User: A loop tryptophan beside a run of mostly acidic residues marks the site on this target, a DinB-like domain-containing protein. The binder is a nanobody.

Target: MQRKTLNVEALPGFEPEIGRWIWGLEEVRRTILKRLAGIRYEHLNHKAAGRQSIGSLLYHIALIEADWLYVEVLESDWDPKIKACFPWDHRTEDNHLSEVPDQSLDEHLHRMQRVRHELLAHFRGMDLSDWRRPRQLEPYDVTPEWVIYHLIEHESHHRGQIFQLLRELEQA

Starting binder: EVQLVESGGGLVQAGGSLRLFCAASGFTISKAKMAWLRQAPGKRREWVALIRFETNTSYADSVKDRFTISRDNAKNTVSLQMNSLKPEDTAIYFCARDVLDDYLLWGQGTQVTVSS

A model of the two together, with the target as the first chain:
Amino acid sequence: MQRKTLNVEALPGFEPEIGRWIWGLEEVRRTILKRLAGIRYEHLNHKAAGRQSIGSLLYHIALIEADWLYVEVLESDWDPKIKACFPWDHRTEDNHLSEVPDQSLDEHLHRMQRVRHELLAHFRGMDLSDWRRPRQLEPYDVTPEWVIYHLIEHESHHRGQIFQLLRELEQA
Amino acid sequence: EVQLVESGGGLVQAGGSLRLFCAASGFTISKAKMAWLRQAPGKRREWVALIRFETNTSYADSVKDRFTISRDNAKNTVSLQMNSLKPEDTAIYFCARDVLDDYLLWGQGTQVTVSS
């Protein structure tokens, strides 16, 4: 019986340092997708009083990833095709995420995949000098390295919310 | 010193229009994500519109197709064109700079009152 190895391995096709960080981002996504496999449409779209649906959290994860990729890393407007994936409101200042209309899991996963595809393509072409070159924005200077760290942190945080909601729904 | 100053508020009849302005000093508005928020009496502050970069704008459902956010990088200002105003648009409107999904820099606000 083969022992399970827990290791961070640089993904092929990237500078090795970048590839190790991208591994972390992809690993968080993998665990979310695994847990959501077979989720019922009603659970995905269920809105509890004062809380966002799992579907709205998935939408938010993709939105934040796109925003940090285009604005902070690329210093540009969003690709119009990516912008078209986000027809609904952004997060309110009072910490409530905007609810989105009921959608299928496949619709949410497609949106997430399209954003991730663009992110991976841009980071595959990145060398280490650009990986650590600060973008001088207001009010911070930020590197692509820090952006990947933040995206891992952000998605992991919402993964916890998604898992808790799903646990509650499965036990109801 | 970093400041945001809103102007252009006032009293307007329902169905009318108003344009708000936000002047930024101490930083370059084209390098920032800028937003308009509003707060009606007794209500929580709510997001109205966001401009992320040159042309990427987003709007709250309640104002879509009626309000337009834009900016003038040469004047270092953001504006909000408000058309087809309704009494429920009555609020203090704030300009803000978005940092890490938090609005850390605010103006003083400008009052908009829409009479029926």

How do they meet?

Model: All structures and outcomes here are computed, not measured, with each effect drawn from comparing predicted interfaces. Numbering is sequential along each chain. The binder's CDR2 loop lies against that tryptophan, target Trp78, while CDR1 meets target Glu138 and CDR3 reaches target Trp68. Each trial is compared with the baseline, the best design so far.

User: Binder Asn56 hydrogen-bonds to target Asp77 and Lys83, and binder Leu100 rests on target Trp68, Tyr140 and Trp146. Estimate whether tryptophan in place of each improves, impairs or maintains binding.

Model: It likely impairs predicted binding. Binder Trp56 forfeits those hydrogen bonds, and binder Trp100 leaves target Tyr140 and Trp146 for Ile64, His90 and Arg91. Either ring may be too bulky for the original fit.

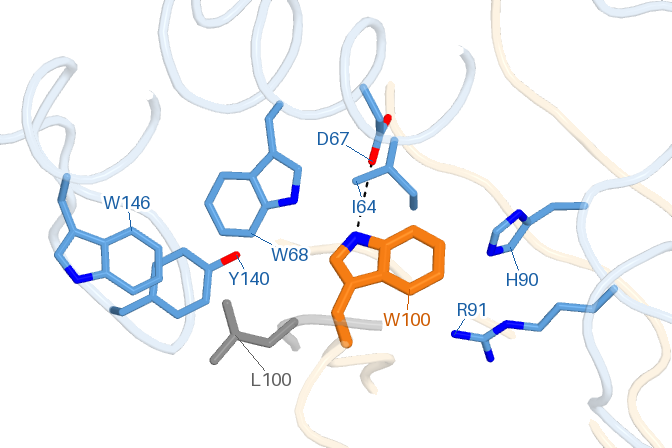
Tryptophan (orange) in place of binder Leu100 (gray), with target residues in blue, including Trp68, Tyr140 and Trp146. In every panel, a dashed line is a polar contact in that particular model; only those that persist from model to model count as bonds in the text.

User: Binder Ala32 grazes target Glu138. Is tyrosine in place of Ala32, with glutamate in place of the hydrogen-bonding Asn56, bad news?

Model: Yes, predicted binding suffers greatly. No reliable pose emerges, so repulsion between the glutamate and target Asp77 is only a guess.

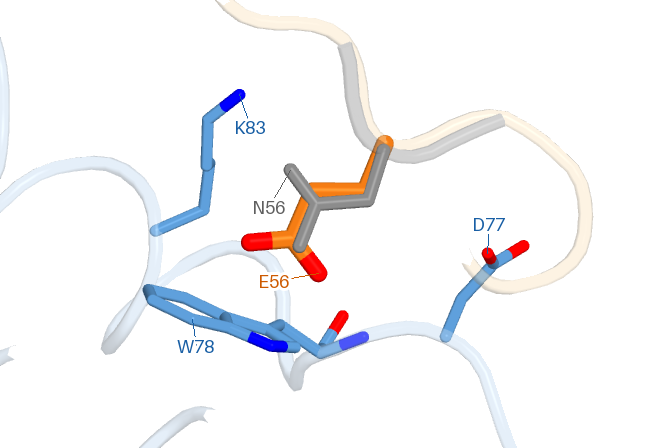
Glutamate in place of binder Asn56, overlaid on the baseline pose near target Asp77, Trp78 and Lys83.

User: Binder Arg52 salt-bridges target Asp67 and leans on Trp78, while binder Thr57 bonds through its backbone to target Lys83. Would histidine in place of Arg52 and phenylalanine in place of Thr57 mature affinity?

Model: No, expected affinity erodes sharply, and the binder cannot be placed with confidence. Losing a long, positive side chain beside an acid could be costly, though the phenylalanine may contribute.

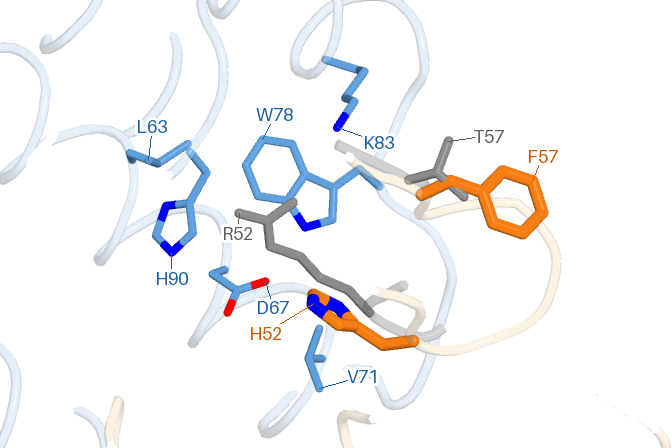
Histidine in place of binder Arg52 and phenylalanine in place of Thr57, with target Asp67, Trp78 and Lys83.

User: Binder Asp98 has no lasting target contact. Does tyrosine in place of Asp98 strengthen or weaken the complex?

Model: It greatly strengthens the modelled complex and enters the baseline. The tyrosine lies against target Arg91 and hydrogen-bonds to it, and binder Ser58 gains a bond to target Lys83. The larger side chain probably reaches surface that aspartate cannot.

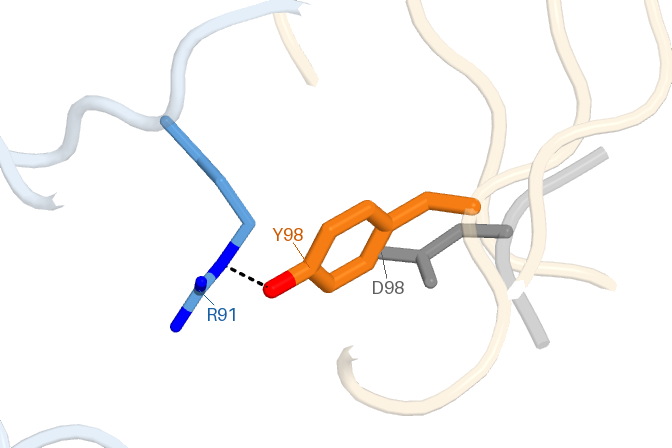
Tyrosine in place of binder Asp98, with target Arg91.

User: Binder Phe27 rests against target Glu138. How does leucine in place of Phe27 affect the favourability of binding?

Model: It is essentially unaffected in the prediction, and the baseline stays. Leucine makes the same contact, so the ring seems dispensable.

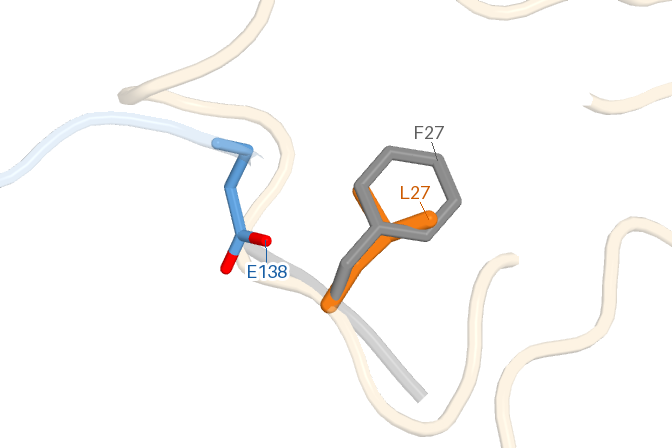
Leucine in place of binder Phe27, with target Glu138.

User: Binder Tyr98 holds target Arg91, and binder Asp102 brushes target Asn95. With alanine in place of Tyr98 and serine in place of Asp102, would binding be weaker or stronger?

Model: Much weaker, by prediction. Serine still brushes target Asn95, but alanine makes no steady contact, and binder Arg52 loses a salt bridge to target Asp89. Removing the ring is the likelier cause, although this trial doesn't isolate it.

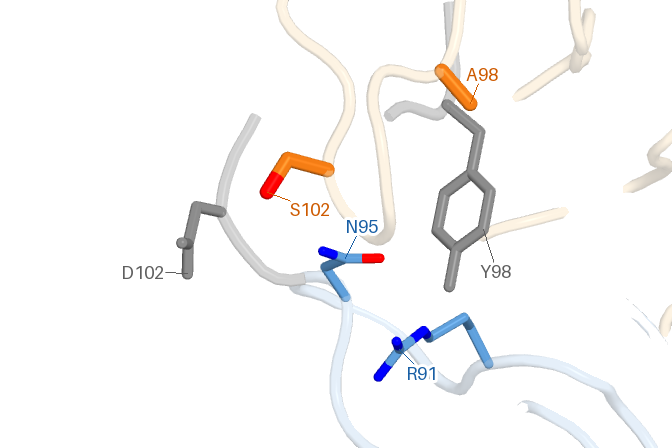
Alanine in place of binder Tyr98 and serine in place of Asp102, with target Arg91 and Asn95.

User: Binder Leu50, in CDR2, has no consistent target partner. Estimate the effect of arginine in place of Leu50.

Model: It is expected to impair binding severely. Arginine hydrogen-bonds to target Asn95, but the binder shifts, losing contacts with target His90, Trp78 and Glu138. Accommodating the long, charged side chain apparently costs more than the new bond returns.

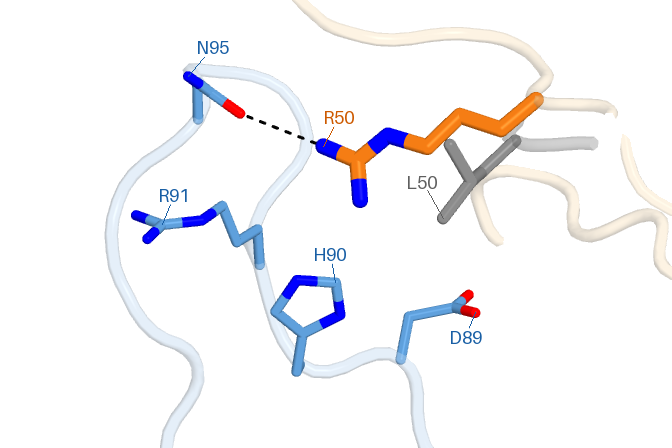
Arginine in place of binder Leu50, with target Asp89, His90, Arg91 and Asn95.

User: Binder Thr57 has its backbone bond to target Lys83, and binder Val99 touches target Pro139. Is alanine in place of each bad news?

Model: No, good news: predicted binding rises, and both substitutions join the baseline. Both contacts survive. Binder Leu50, Tyr98 and Tyr103 now engage target His90, although the bond from binder Tyr98 to target Arg91 lapses. Smaller side chains may let the loops settle around the histidine.

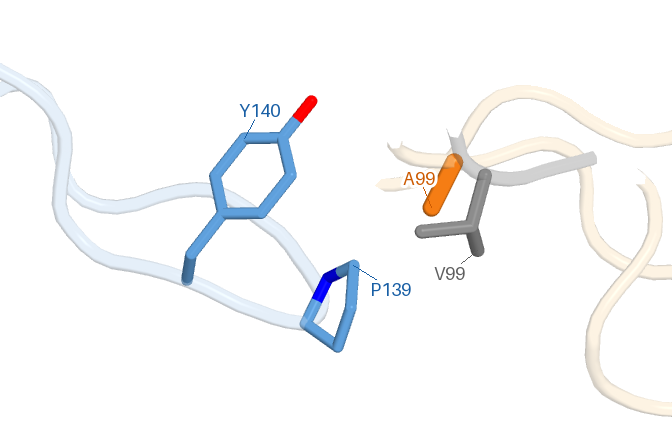
Alanine in place of binder Val99, with target Pro139 and Tyr140.

User: Binder Thr28 hydrogen-bonds through its backbone to target Glu138. Would asparagine in place of Thr28 count as affinity-maturing?

Model: No, computed affinity stays about flat, so threonine remains. The bond persists, plausibly because asparagine leaves the backbone where it is.

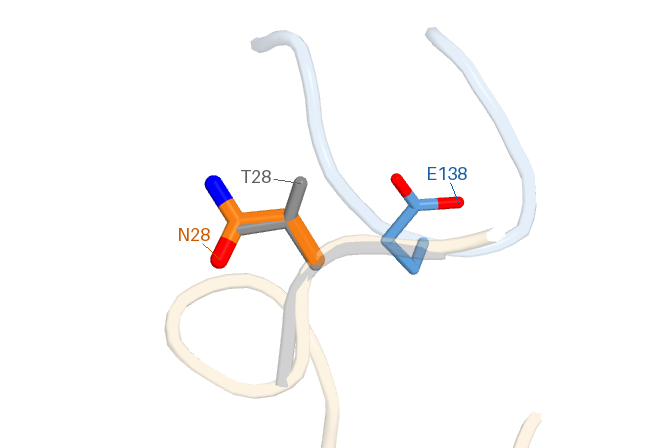
Asparagine in place of binder Thr28, with target Glu138.

User: Binder Tyr103, in CDR3, touches and hydrogen-bonds to target His90. Does asparagine in place of Tyr103 strengthen or weaken the complex?

Model: It weakens the modelled complex greatly. Asparagine finds no stable partner, the pose moves, and binder Trp47 and Leu50 also leave target His90. The tyrosine seems to support that whole cluster.

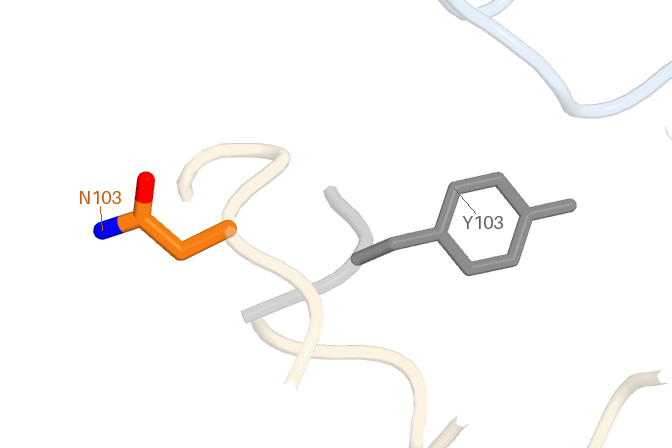
Asparagine in place of binder Tyr103, with the old binder overlaid on the new pose.

User: Binder Tyr98 currently lies against target His90. What does leucine in place of Tyr98 do to the favourability of binding?

Model: It is predicted to stay about level, and the baseline keeps tyrosine. Leucine also contacts target His90, though binder Tyr103 loses its hydrogen bond there. Hydrophobic bulk appears sufficient in this setting.

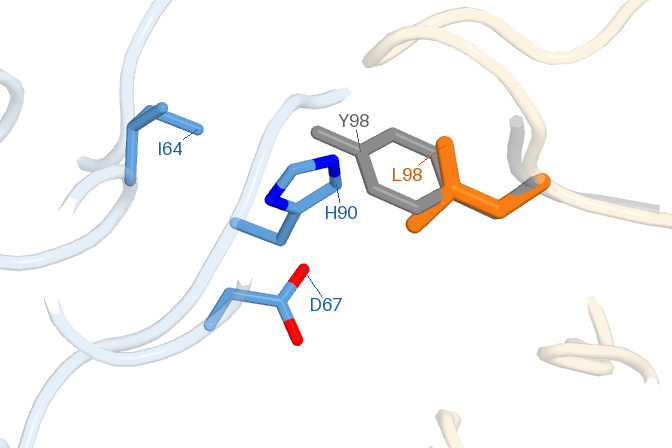
Leucine in place of binder Tyr98, with target Ile64, Asp67 and His90.

User: In CDR3, binder Asp101 hydrogen-bonds to target Trp68 and His150, and through its backbone to Arg91 and Asn95. Binder Leu104 has no steady partner. Would glutamate in place of Asp101, with aspartate in place of Leu104, give weaker or stronger binding?

Model: Stronger, according to the prediction, and both are carried forward. Glutamate keeps the side-chain bonds and presses against target Ile64 and His150, while binder Leu100 regains target Trp146. The aspartate only skims target Pro139. Glutamate's extra reach is a plausible reason, but neither substitution is tried alone.

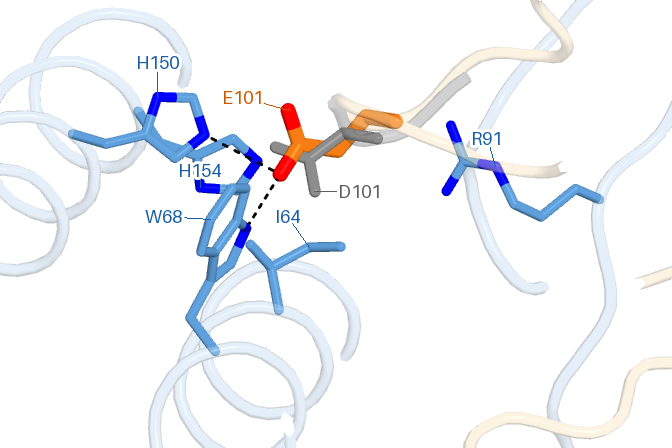
Glutamate in place of binder Asp101, with target Ile64, Trp68 and His150.

User: In this baseline, binder Tyr98 again bonds to target Arg91, and binder Thr28 still bonds to target Glu138. Estimate how serine in place of Thr28 and phenylalanine in place of Tyr98 affect binding.

Model: They likely impair modelled binding. Serine loses the backbone bond, and phenylalanine, lacking a hydroxyl, trades target Arg91 for His90. Since leucine is tolerated at binder position 98 in the previous baseline, the missing hydroxyl may not be the explanation.

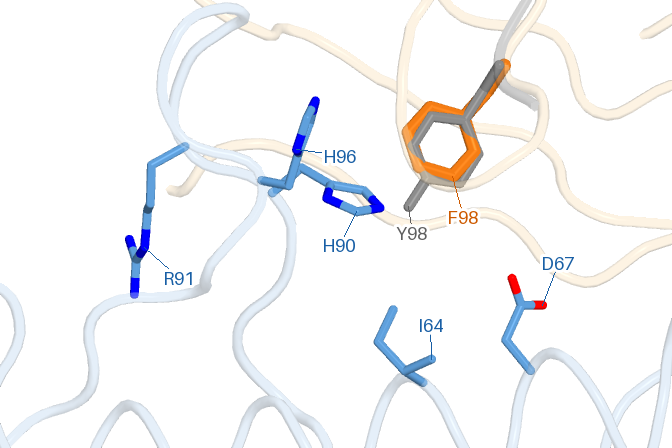
Phenylalanine in place of binder Tyr98, with target His90, Arg91 and His96.

User: Binder Glu54 bonds through its backbone to target Asp77, as binder Thr28 does to target Glu138. Is isoleucine in place of Thr28, with tyrosine in place of Glu54, bad news?

Model: Yes, expected binding suffers badly. Tyrosine spreads over target Glu75, Ser76 and Asp77, but isoleucine scarcely reaches target Glu138, and binder Arg52 loses target Trp78 and Asp89. The new contacts probably cannot repay those losses.

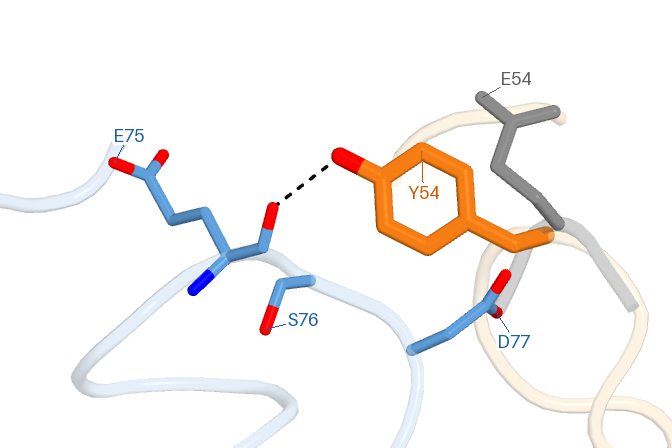
Tyrosine in place of binder Glu54, with target Glu75, Ser76 and Asp77.

User: Binder Phe53 covers target Glu75, Ser76 and Asp77. Would valine in place of Phe53, with tyrosine in place of the backbone-bonded Thr28, mature affinity?

Model: No, predicted affinity erodes steeply. Valine touches target Val71 instead, tyrosine hardly meets target Glu138, and binder Arg52 again loses target Trp78 and Asp89. Valine may be too short to cover the loop, though either substitution could be responsible.

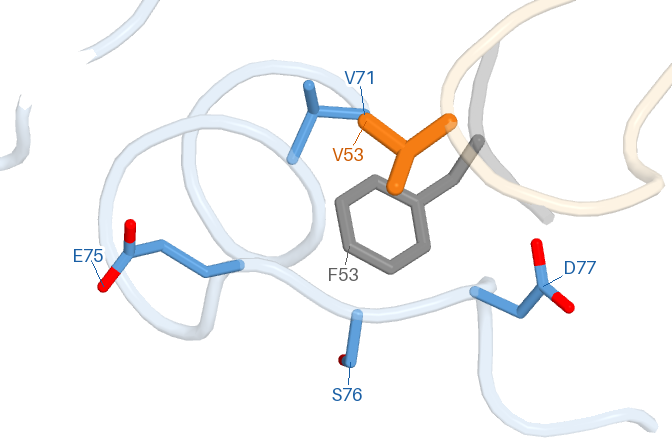
Valine in place of binder Phe53, with target Val71, Glu75, Ser76 and Asp77.

User: Binder Asn56 contacts target Asp77, Trp78 and Lys83, and binder Arg97 leans on target Pro139. Does serine in place of each strengthen or weaken the complex?

Model: It greatly weakens the predicted complex. Binder Ser56 bonds to target Asp77 and the Trp78 backbone but misses Lys83, and binder Ser97 holds nothing steadily. Lost reach at either position could explain it.

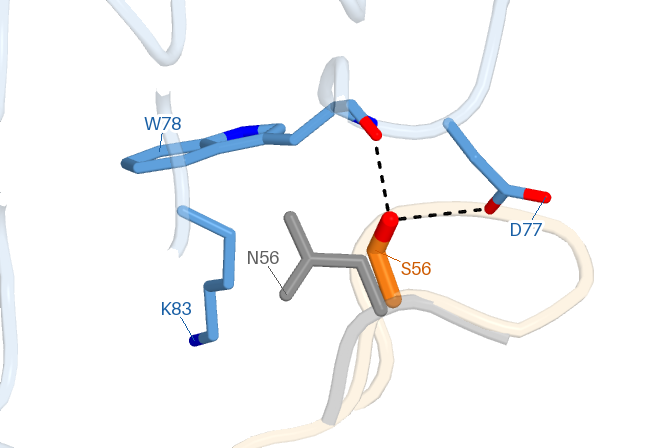
Serine in place of binder Asn56, with target Asp77, Trp78 and Lys83.

User: Which design comes out best?

Model: The one with alanine in place of Thr57 and Val99, tyrosine in place of Asp98, glutamate in place of Asp101 and aspartate in place of Leu104. Its predicted binding far exceeds the start's, and its interface is modelled confidently.

Final binder: EVQLVESGGGLVQAGGSLRLFCAASGFTISKAKMAWLRQAPGKRREWVALIRFETNASYADSVKDRFTISRDNAKNTVSLQMNSLKPEDTAIYFCARYALEDYDLWGQGTQVTVSS

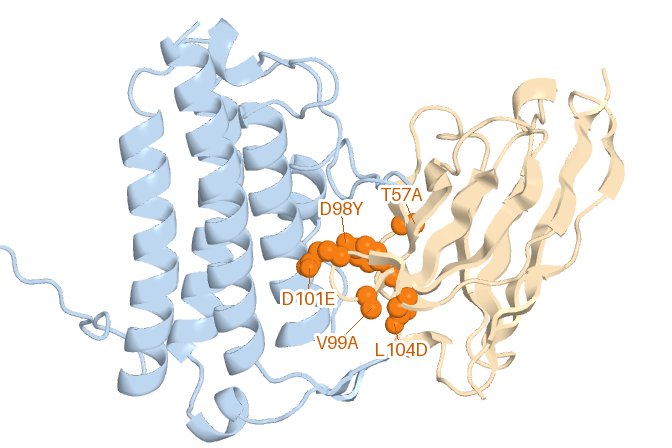
The final complex, with the target pale blue, the binder pale orange and the substituted side chains as orange spheres.

User: What does this target want from a binder?

Model: The predictions favor positive charges facing its acids: binder Lys33 and Arg52 at target Asp67, Glu72 and Asp89, with framework Arg44 and Arg45 at target Asp94 and Glu93. Of these, only Arg52 is varied.

In the binder's CDR2, they favor aromatic Phe53 over the loop around target Ser76, and the binder's Asn56 amide beside target Trp78 and Lys83. In CDR3, they favor bulk at binder position 98 and tyrosine at 103, near target His90 and Arg91, with binder Leu100 and Glu101 against target Trp68. Alanine suffices at binder positions 57 and 99, and threonine or asparagine at 28 preserves the backbone bond to target Glu138.

They disfavor arginine at binder position 50 and asparagine at 103. Paired substitutions also caution against shortening binder Arg52, Phe53, Arg97 or Tyr98 drastically, or replacing Asn56. Above all, avoid gaining one contact by displacing several established ones.